Q: The target is the sulfurtransferase TusB from Gammaproteobacteria: MTKKTLHLIFSLDGWQKAKPLLDSDDKVLFLQDAVYQLQANLAIETTSLYAREIDVSARNINPADNITIIDDATWVELTTAAHNVISW

The starting design is a 78-residue minibinder: NPSDYKVSDEELKQIMAEIIEAESEYYAKYNPPPYSPGEVKFDKEFYDMVDDIFEKYKDKEIPPEAMQFILNFIALLQ

In silico complex, binder last:
């Protein structure tokens, strides 16, 4: 089965709203200030988790190993492969 | 050959990457940024940047479904 939804998370508030609605096949991309959530380990372990390289670098954040840091070309690939994209 | 006049899948991905970069340059004007979705509405300046991106492909046809996909993606960035 292909991946269902790509969740774009732009803020800490956005993450709180998105988190209870995740399916295990979904992908999550942390962007902008949402990357501050990645200073600590996340409780969610069954969903593919990504962070934008420029955003974590600008904020001096080093996410845990289960977070894949991606460039914008990879963000485009994730978007075109998704069945649905939601921003939070 | 009609396919020579259409934007390819790789060109579509390039357009989207350029739009992401334009969004980042646009928001760099705000420090601290109103980056949260719905806090900043794109204005004429941003859409002029997007038009400049599309100008690179003016001699090709962007299929209507690809154009709609790009426009929906832009809406997600607001």
């Amino acid at each position: 089965m292909t991946k269902k939804t790509l969740h774009l998370i732009f803020s800490l508030d956005g993450w709180q709203k998105a988190k209870p609605l995740l399916d295990s096949d979904d992908k999550v991309l942390f962007l902008q200030d949402a990357v501050y959530q990645l200073q600590a380990n996340l409780a969610i372990e069954t969903t593919s988790l990504y962070a934008r390289e420029i955003d974590v670098s600008a904020r001096n954040i080093n996410p845990a190993d289960n977070i894949t840091i991606i460039d914008d070309a990879t963000w485009v690939e994730l978007t075109t492969a998704a069945h649905n994209v939601i921003s939070w | 050959n009609p396919s020579d006049y259409k934007v390819s899948d790789e060109e579509l991905k390039q357009i989207m990457a350029e739009i992401i970069e334009a969004e980042s340059e646009y928001y760099a004007k705000y420090n601290p940024p109103p980056y949260s979705p719905g806090e900043v509405k794109f204005d004429k300046e941003f859409y002029d940047m997007v038009d400049d991106i599309f100008e690179k492909y003016k001699d090709k046809e962007i299929p209507p479904e690809a154009m709609q996909f790009i426009l929906n993606f832009i809406a997600l960035l607001q």

Where do they meet?

A: The binder's first and third helices lie against a target helix bearing Asp72, Trp75, Val76, Thr79 and Thr80. The third also reaches the target strand from Val85 to Ser87, and a binder loop sits by the target's Phe10 and Gln32. All structures here are modeled, so every effect on binding is a prediction, not a measurement.

Q: Call the best design so far the template. What does the swap L76S do to it?

A: Predicted affinity decreases. The binder's Leu76 rests on the target's Val85, Ile86 and Ser87, with a backbone hydrogen bond to Ser87. The variant has no reliable placement, perhaps because serine is too small and polar to cover that strand.

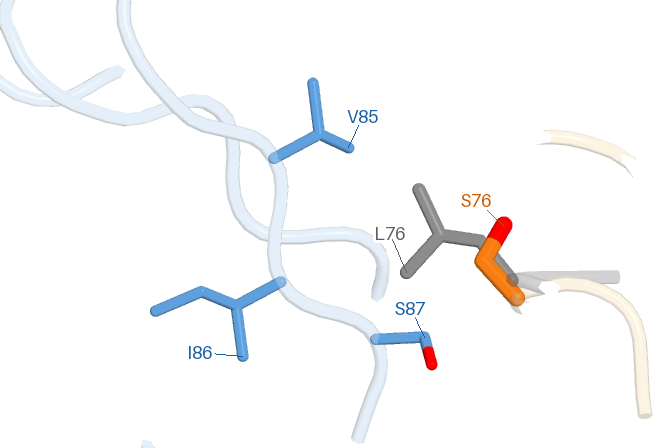
L76S overlaid on the earlier pose, with the old side chain gray, the new one orange and target Val85, Ile86 and Ser87 blue. The close-ups each come from a single predicted structure, whose polar contacts are dashed; only those that persist from model to model count as bonds in the text.

Q: And P37L+F69A+L77W?

A: The predicted effect is strongly negative. In the template, Pro37 meets the target's Phe10 and Trp88, Phe69 its Thr79 and Thr80, and Leu77 its Trp75. The new arrangement is uncertain, and no single swap can be blamed.

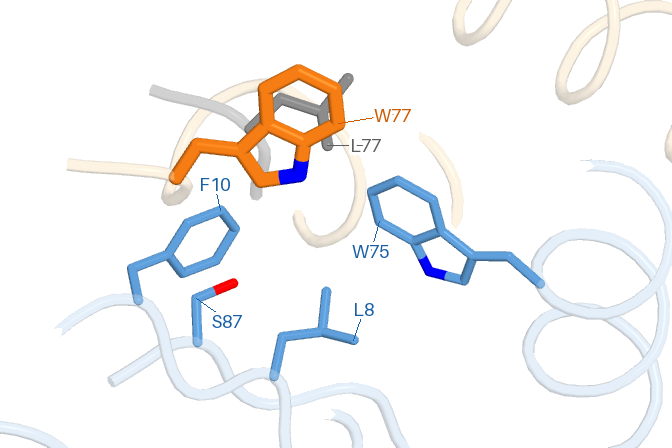
L77W beside target Leu8, Phe10, Trp75 and Ser87.

Q: What about I20L, in the first helix?

A: Predicted affinity increases greatly, making this the template. Leucine keeps isoleucine's contacts with the target's Asp72 and Trp75 and adds a backbone hydrogen bond to its Arg52. The binder shifts: its Glu23 gains a salt bridge to Arg52, while its Ser24 loses a hydrogen bond there and its Phe73 leaves Trp75. Branching farther from the backbone may let the helix seat better.

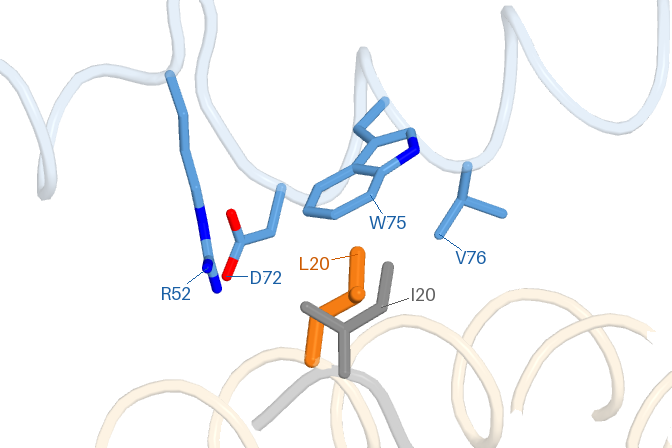
I20L among target Arg52, Asp72, Trp75 and Val76.

Q: How does F69A fare alone?

A: It is far inferior by the score. The ring, on the third helix, lies against the target's Thr80. Alanine makes no lasting contact, and the binder's Met16 also loses the target's Thr79, suggesting that the ring supports neighboring packing.

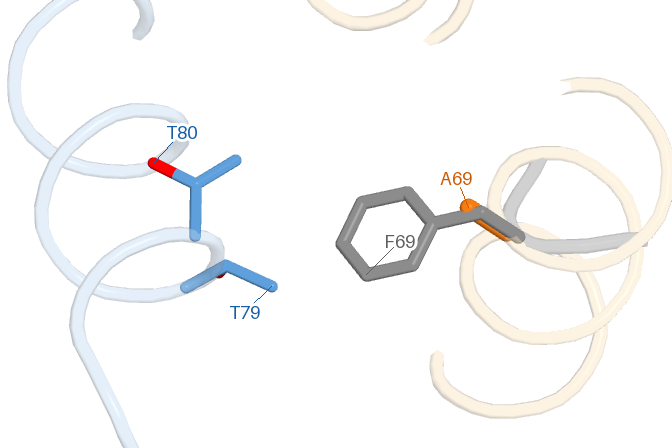
F69A opposite target Thr79 and Thr80.

Q: And M16W?

A: It is predicted to impair binding severely. The binder's Met16 fits against the target's Val76 and Thr79. With tryptophan no dependable complex emerges, possibly because a bulky, rigid ring cannot fit where a flexible chain does.

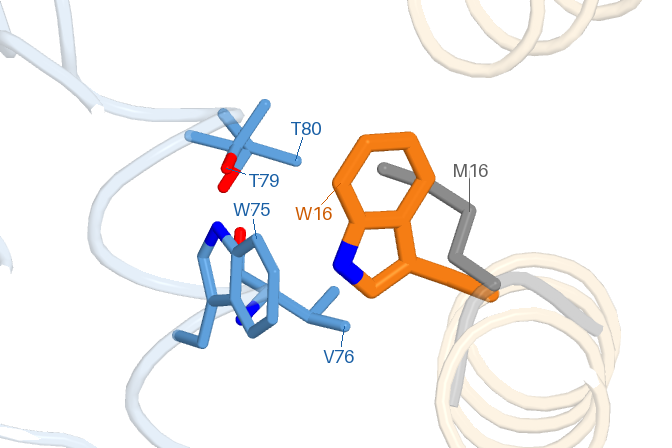
M16W overlaid on the earlier pose, by target Trp75, Val76, Thr79 and Thr80.

Q: What comes of L20M+Y27N+G38Y?

A: Predicted affinity decreases sharply. Besides replacing the binder's Leu20, this step removes its Tyr27 ring from the target's Gln32 and enlarges its Gly38, which grazes the target's Asp33. The variant cannot be placed reliably, and the effects cannot be separated.

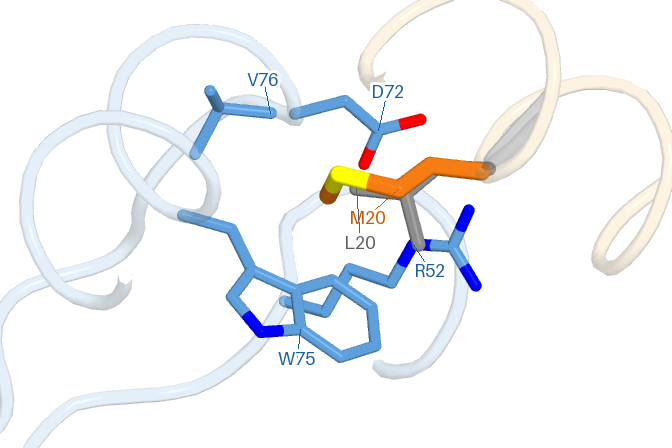
L20M overlaid on the earlier pose, by target Arg52, Asp72, Trp75 and Val76.

Q: What does Y27G do?

A: Its predicted effect is negative. Tyrosine leans on the target's Gln32, and glycine loses that contact. It may also loosen the binder's first helix.

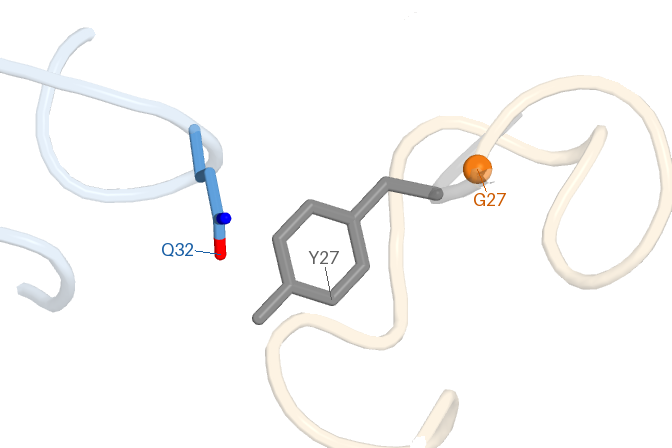
Y27G next to target Gln32.

Q: And Y27F+L76V+L77K?

A: This is much inferior by the score, with no trustworthy placement. The original residues touch the target's Gln32, Val85 and Trp75, respectively. Shortening one leucine and replacing the other with a charge could spoil nonpolar packing, though neither is isolated here.

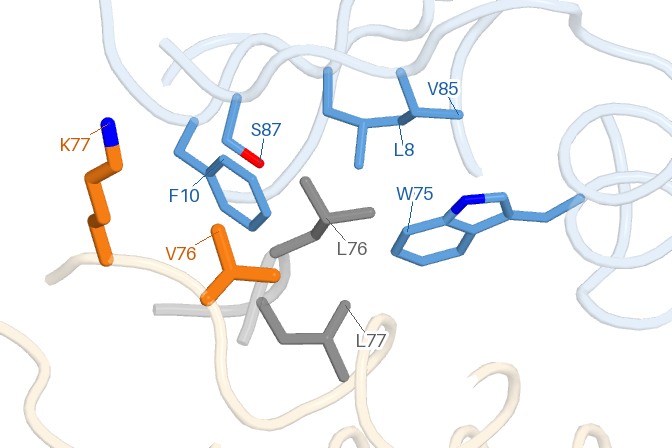
L76V and L77K overlaid on the earlier pose, by target Leu8, Phe10, Trp75, Val85 and Ser87.

Q: How about L20Y?

A: Predicted affinity decreases steeply. The binder sits differently, and tyrosine keeps none of leucine's contacts with the target's Arg52, Asp72 and Trp75. The ring is probably too large for that spot.

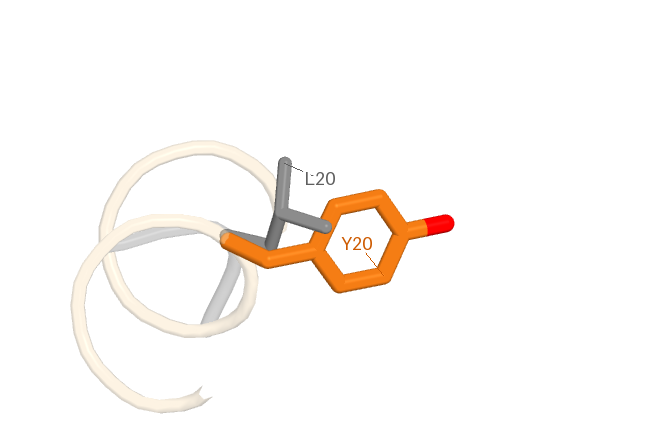
L20Y, with the old binder overlaid on the new pose.

Q: What happens with A17L?

A: It is predicted to improve binding and joins the template. Alanine, on the first helix, only brushes the target's Val76, whereas leucine reaches its Asp72. The binder's Ser24 also regains its hydrogen bond to the target's Arg52. The longer side chain plausibly fills spare room between the helices.

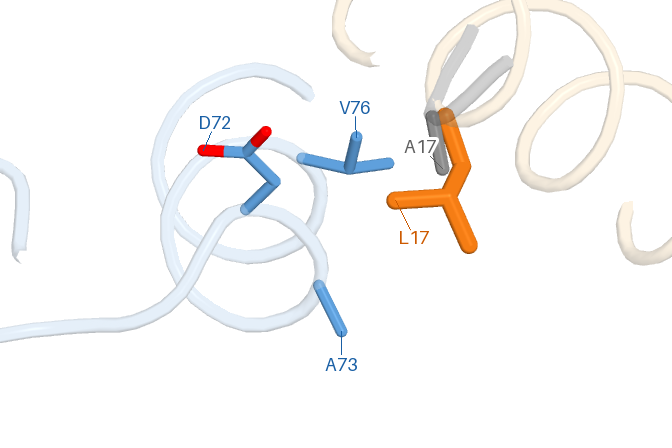
A17L near target Asp72, Ala73 and Val76.

Q: And M16Q?

A: The predicted effect is large and negative. Methionine now spans the target's Val76, Thr79 and Thr80, but glutamine keeps only Val76, and the binder's Phe69 loses Thr80. Though similar in length, a polar amide seems a poor partner for the methyl groups of this patch.

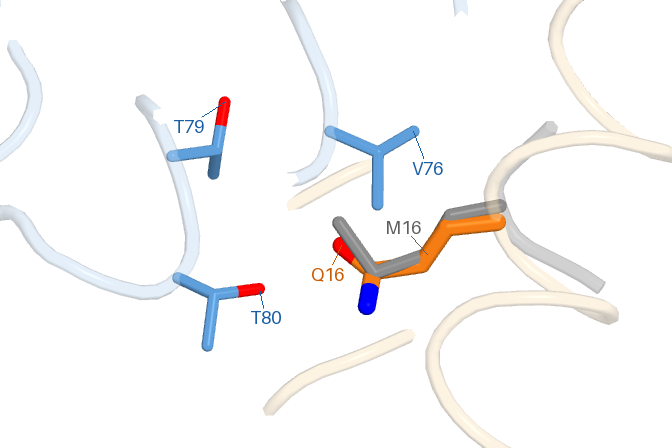
M16Q facing target Val76, Thr79 and Thr80.

Q: What of P37S, in the loop?

A: Predicted affinity is about unchanged, so the template stays. Proline by now only skims the target's Asp33, and serine holds no contact, so there is apparently little to lose.

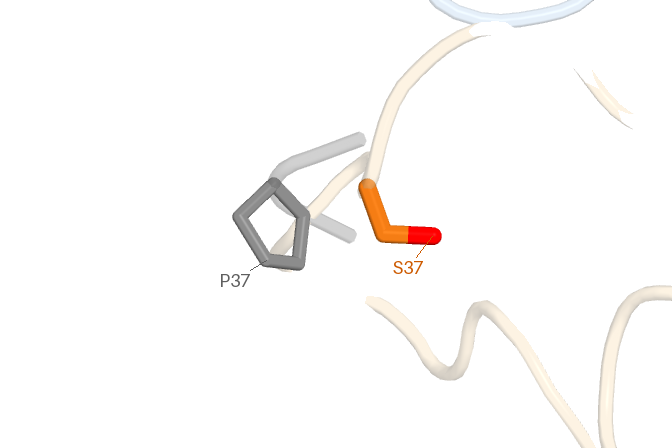
P37S, with the old binder overlaid on the new pose.

Q: How does K13L+E21R+F69H do?

A: It is predicted to impair binding greatly, leaving the pose uncertain. The binder's Glu21 has no stable target partner, but its Lys13 forms a salt bridge with the target's Glu77, and its Phe69 covers the target's Thr79 and Thr80. The lost charge or the more polar ring might be responsible.

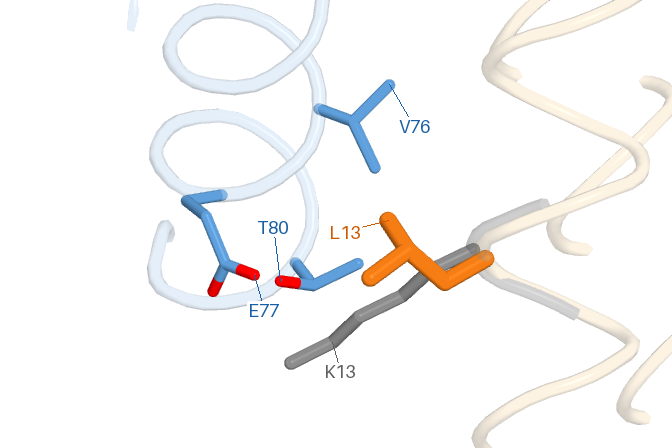
K13L overlaid on the earlier pose, by target Val76, Glu77 and Thr80.

Q: And P37E+E39K+A66K?

A: This step is superior by the score, and all three swaps enter the template. Unlike the glutamate it replaces, Lys39 engages the target, lying against Phe10 and hydrogen bonding to Ser87. The binder's Ser36 gains a hydrogen bond to the target's Gln32, while binder Glu37 and Lys66 make no lasting contact. Lys39 offers a plausible explanation, but it is not tested alone.

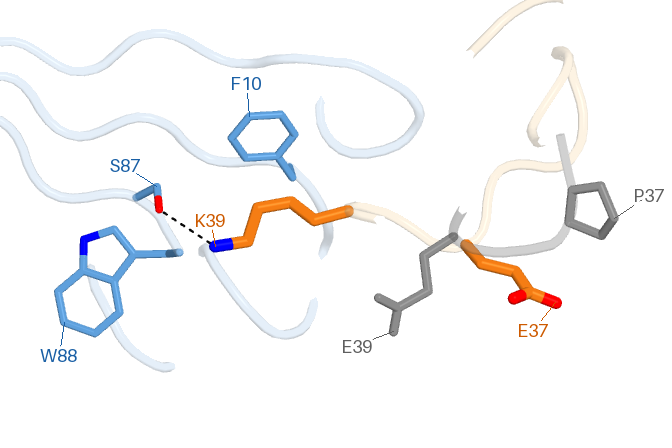
E39K and P37E near target Phe10, Ser87 and Trp88, with the old binder overlaid on the new pose.

Q: What does K13R do?

A: The predicted effect is roughly neutral, and lysine stays. Arginine keeps the salt bridge to the target's Glu77 and packing on its Val76, though it loses its Thr80. Positive charge may matter more here than exact shape.

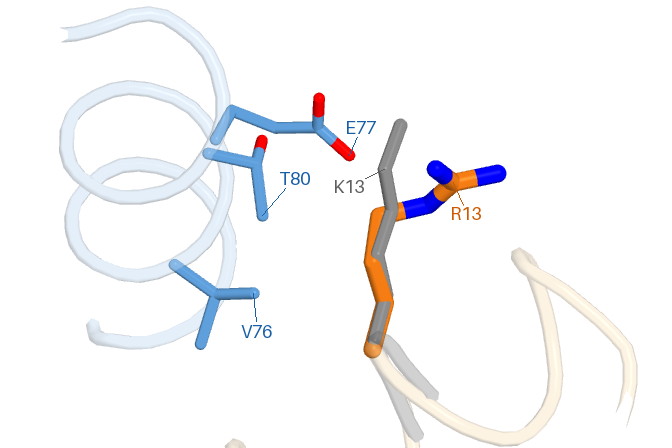
K13R beside target Val76, Glu77 and Thr80.

Q: And S36G?

A: It is about level by the score, so serine remains. Serine hydrogen bonds to the target's Gln32 and, through a backbone bond, its Asp33; glycine merely grazes the target's Asp33 and Arg59. The contacts do not explain why this costs so little.

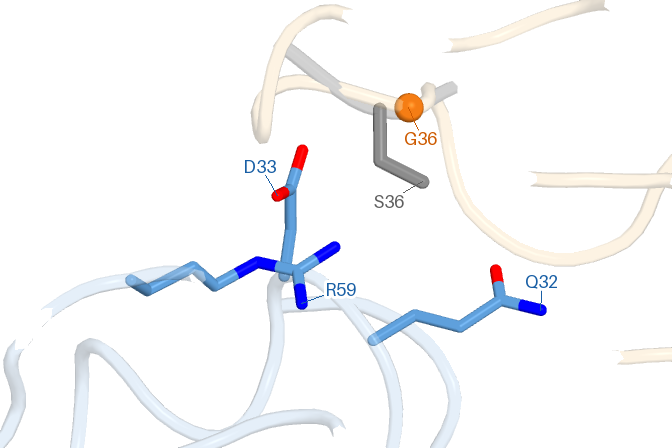
S36G near target Gln32, Asp33 and Arg59.

Q: What about L20N+N31Y+L76H?

A: Predicted affinity decreases greatly, and no convincing pose emerges. The binder's Asn31 hardly reaches the target's Gln32, but both leucines are well packed, one against the target's Asp72 and Trp75, the other against its Leu8 and Val85 to Ser87. Polar replacements probably suit those surfaces poorly, though each swap's share is unknown.

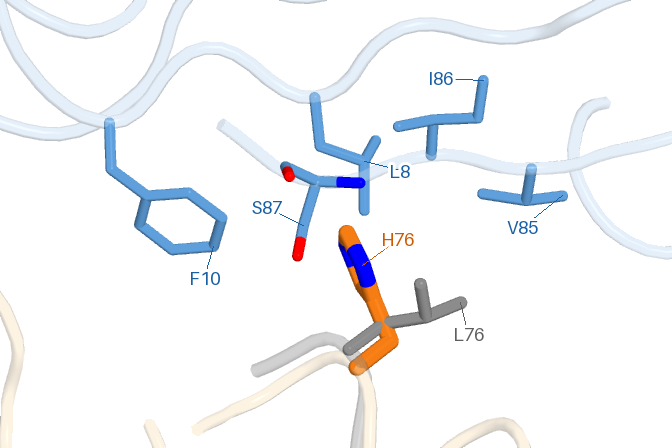
L76H overlaid on the earlier pose, by target Leu8, Phe10, Val85, Ile86 and Ser87.

Q: How does L77V compare?

A: It is inferior by the score. Valine still touches the target's Trp75, but the binder's Ser36 and Lys39 lose their hydrogen bonds to the target's Gln32 and Ser87. Leucine's extra reach may help position the loop.

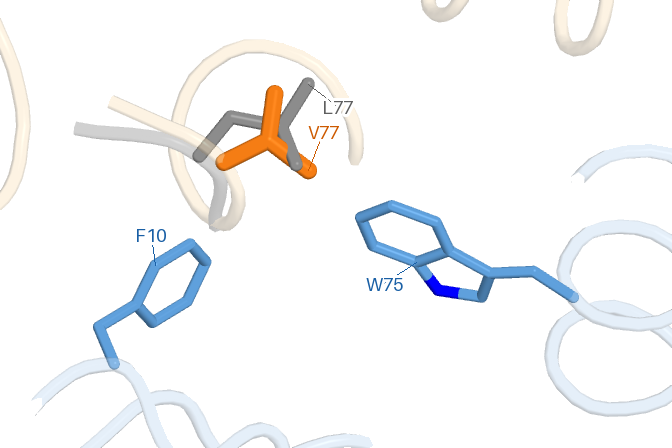
L77V beside target Phe10 and Trp75.

Q: And G38E?

A: It is predicted to impair binding. Glycine lightly touches the target's Phe10 and Gln32, while glutamate finds no steady partner. The binder's Tyr27 and Ser36 lose their links to Gln32, and its Pro33 leaves the target's Arg59. The loop may need glycine's flexibility or small size.

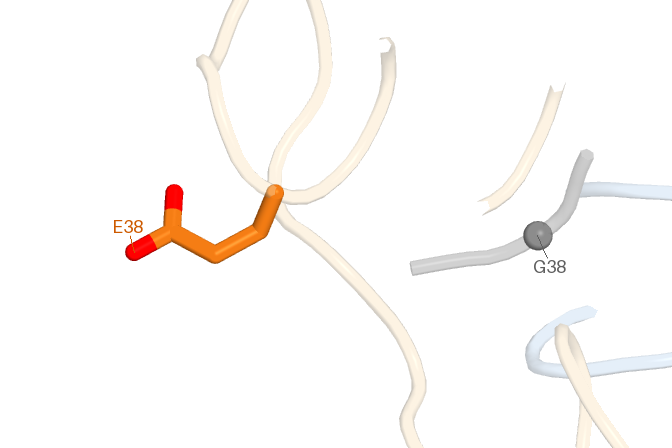
G38E, with the old binder overlaid on the new pose.

Q: Which design is best overall?

A: The one carrying A17L+I20L+P37E+E39K+A66K, which is far superior to the start by the score and has a confidently predicted interface: NPSDYKVSDEELKQIMLEILEAESEYYAKYNPPPYSEGKVKFDKEFYDMVDDIFEKYKDKEIPPEKMQFILNFIALLQ

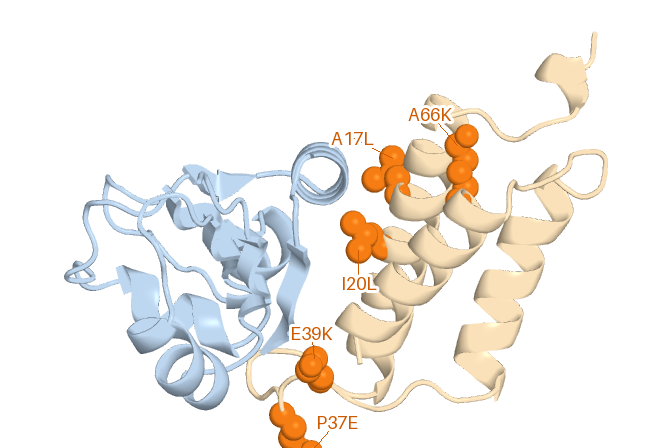
The final complex, with the target pale blue, the binder pale orange and side chains that differ from the start as orange spheres.

Q: What does this target want from a binder?

A: The predictions favor closely fitted nonpolar side chains. Along the target helix, that means binder Leu17 and Leu20 by Asp72, binder Leu20 and Leu77 on Trp75, and the binder's flexible Met16 and aromatic Phe69 over Thr79 and Thr80. Binder Leu76 covers the target strand around Val85.

Around this core, they favor a positive residue at binder position 13 for the target's Glu77, and binder Glu23 and Ser24 for its Arg52. The preferred loop keeps Gly38 and has Lys39 reaching the target's Phe10 and Ser87, while binder positions 36 and 37 appear more tolerant.

They argue against large rings at binder positions 16 and 20, polar groups in the core, trimming positions 27, 69 or 77, and adding a side chain at 38.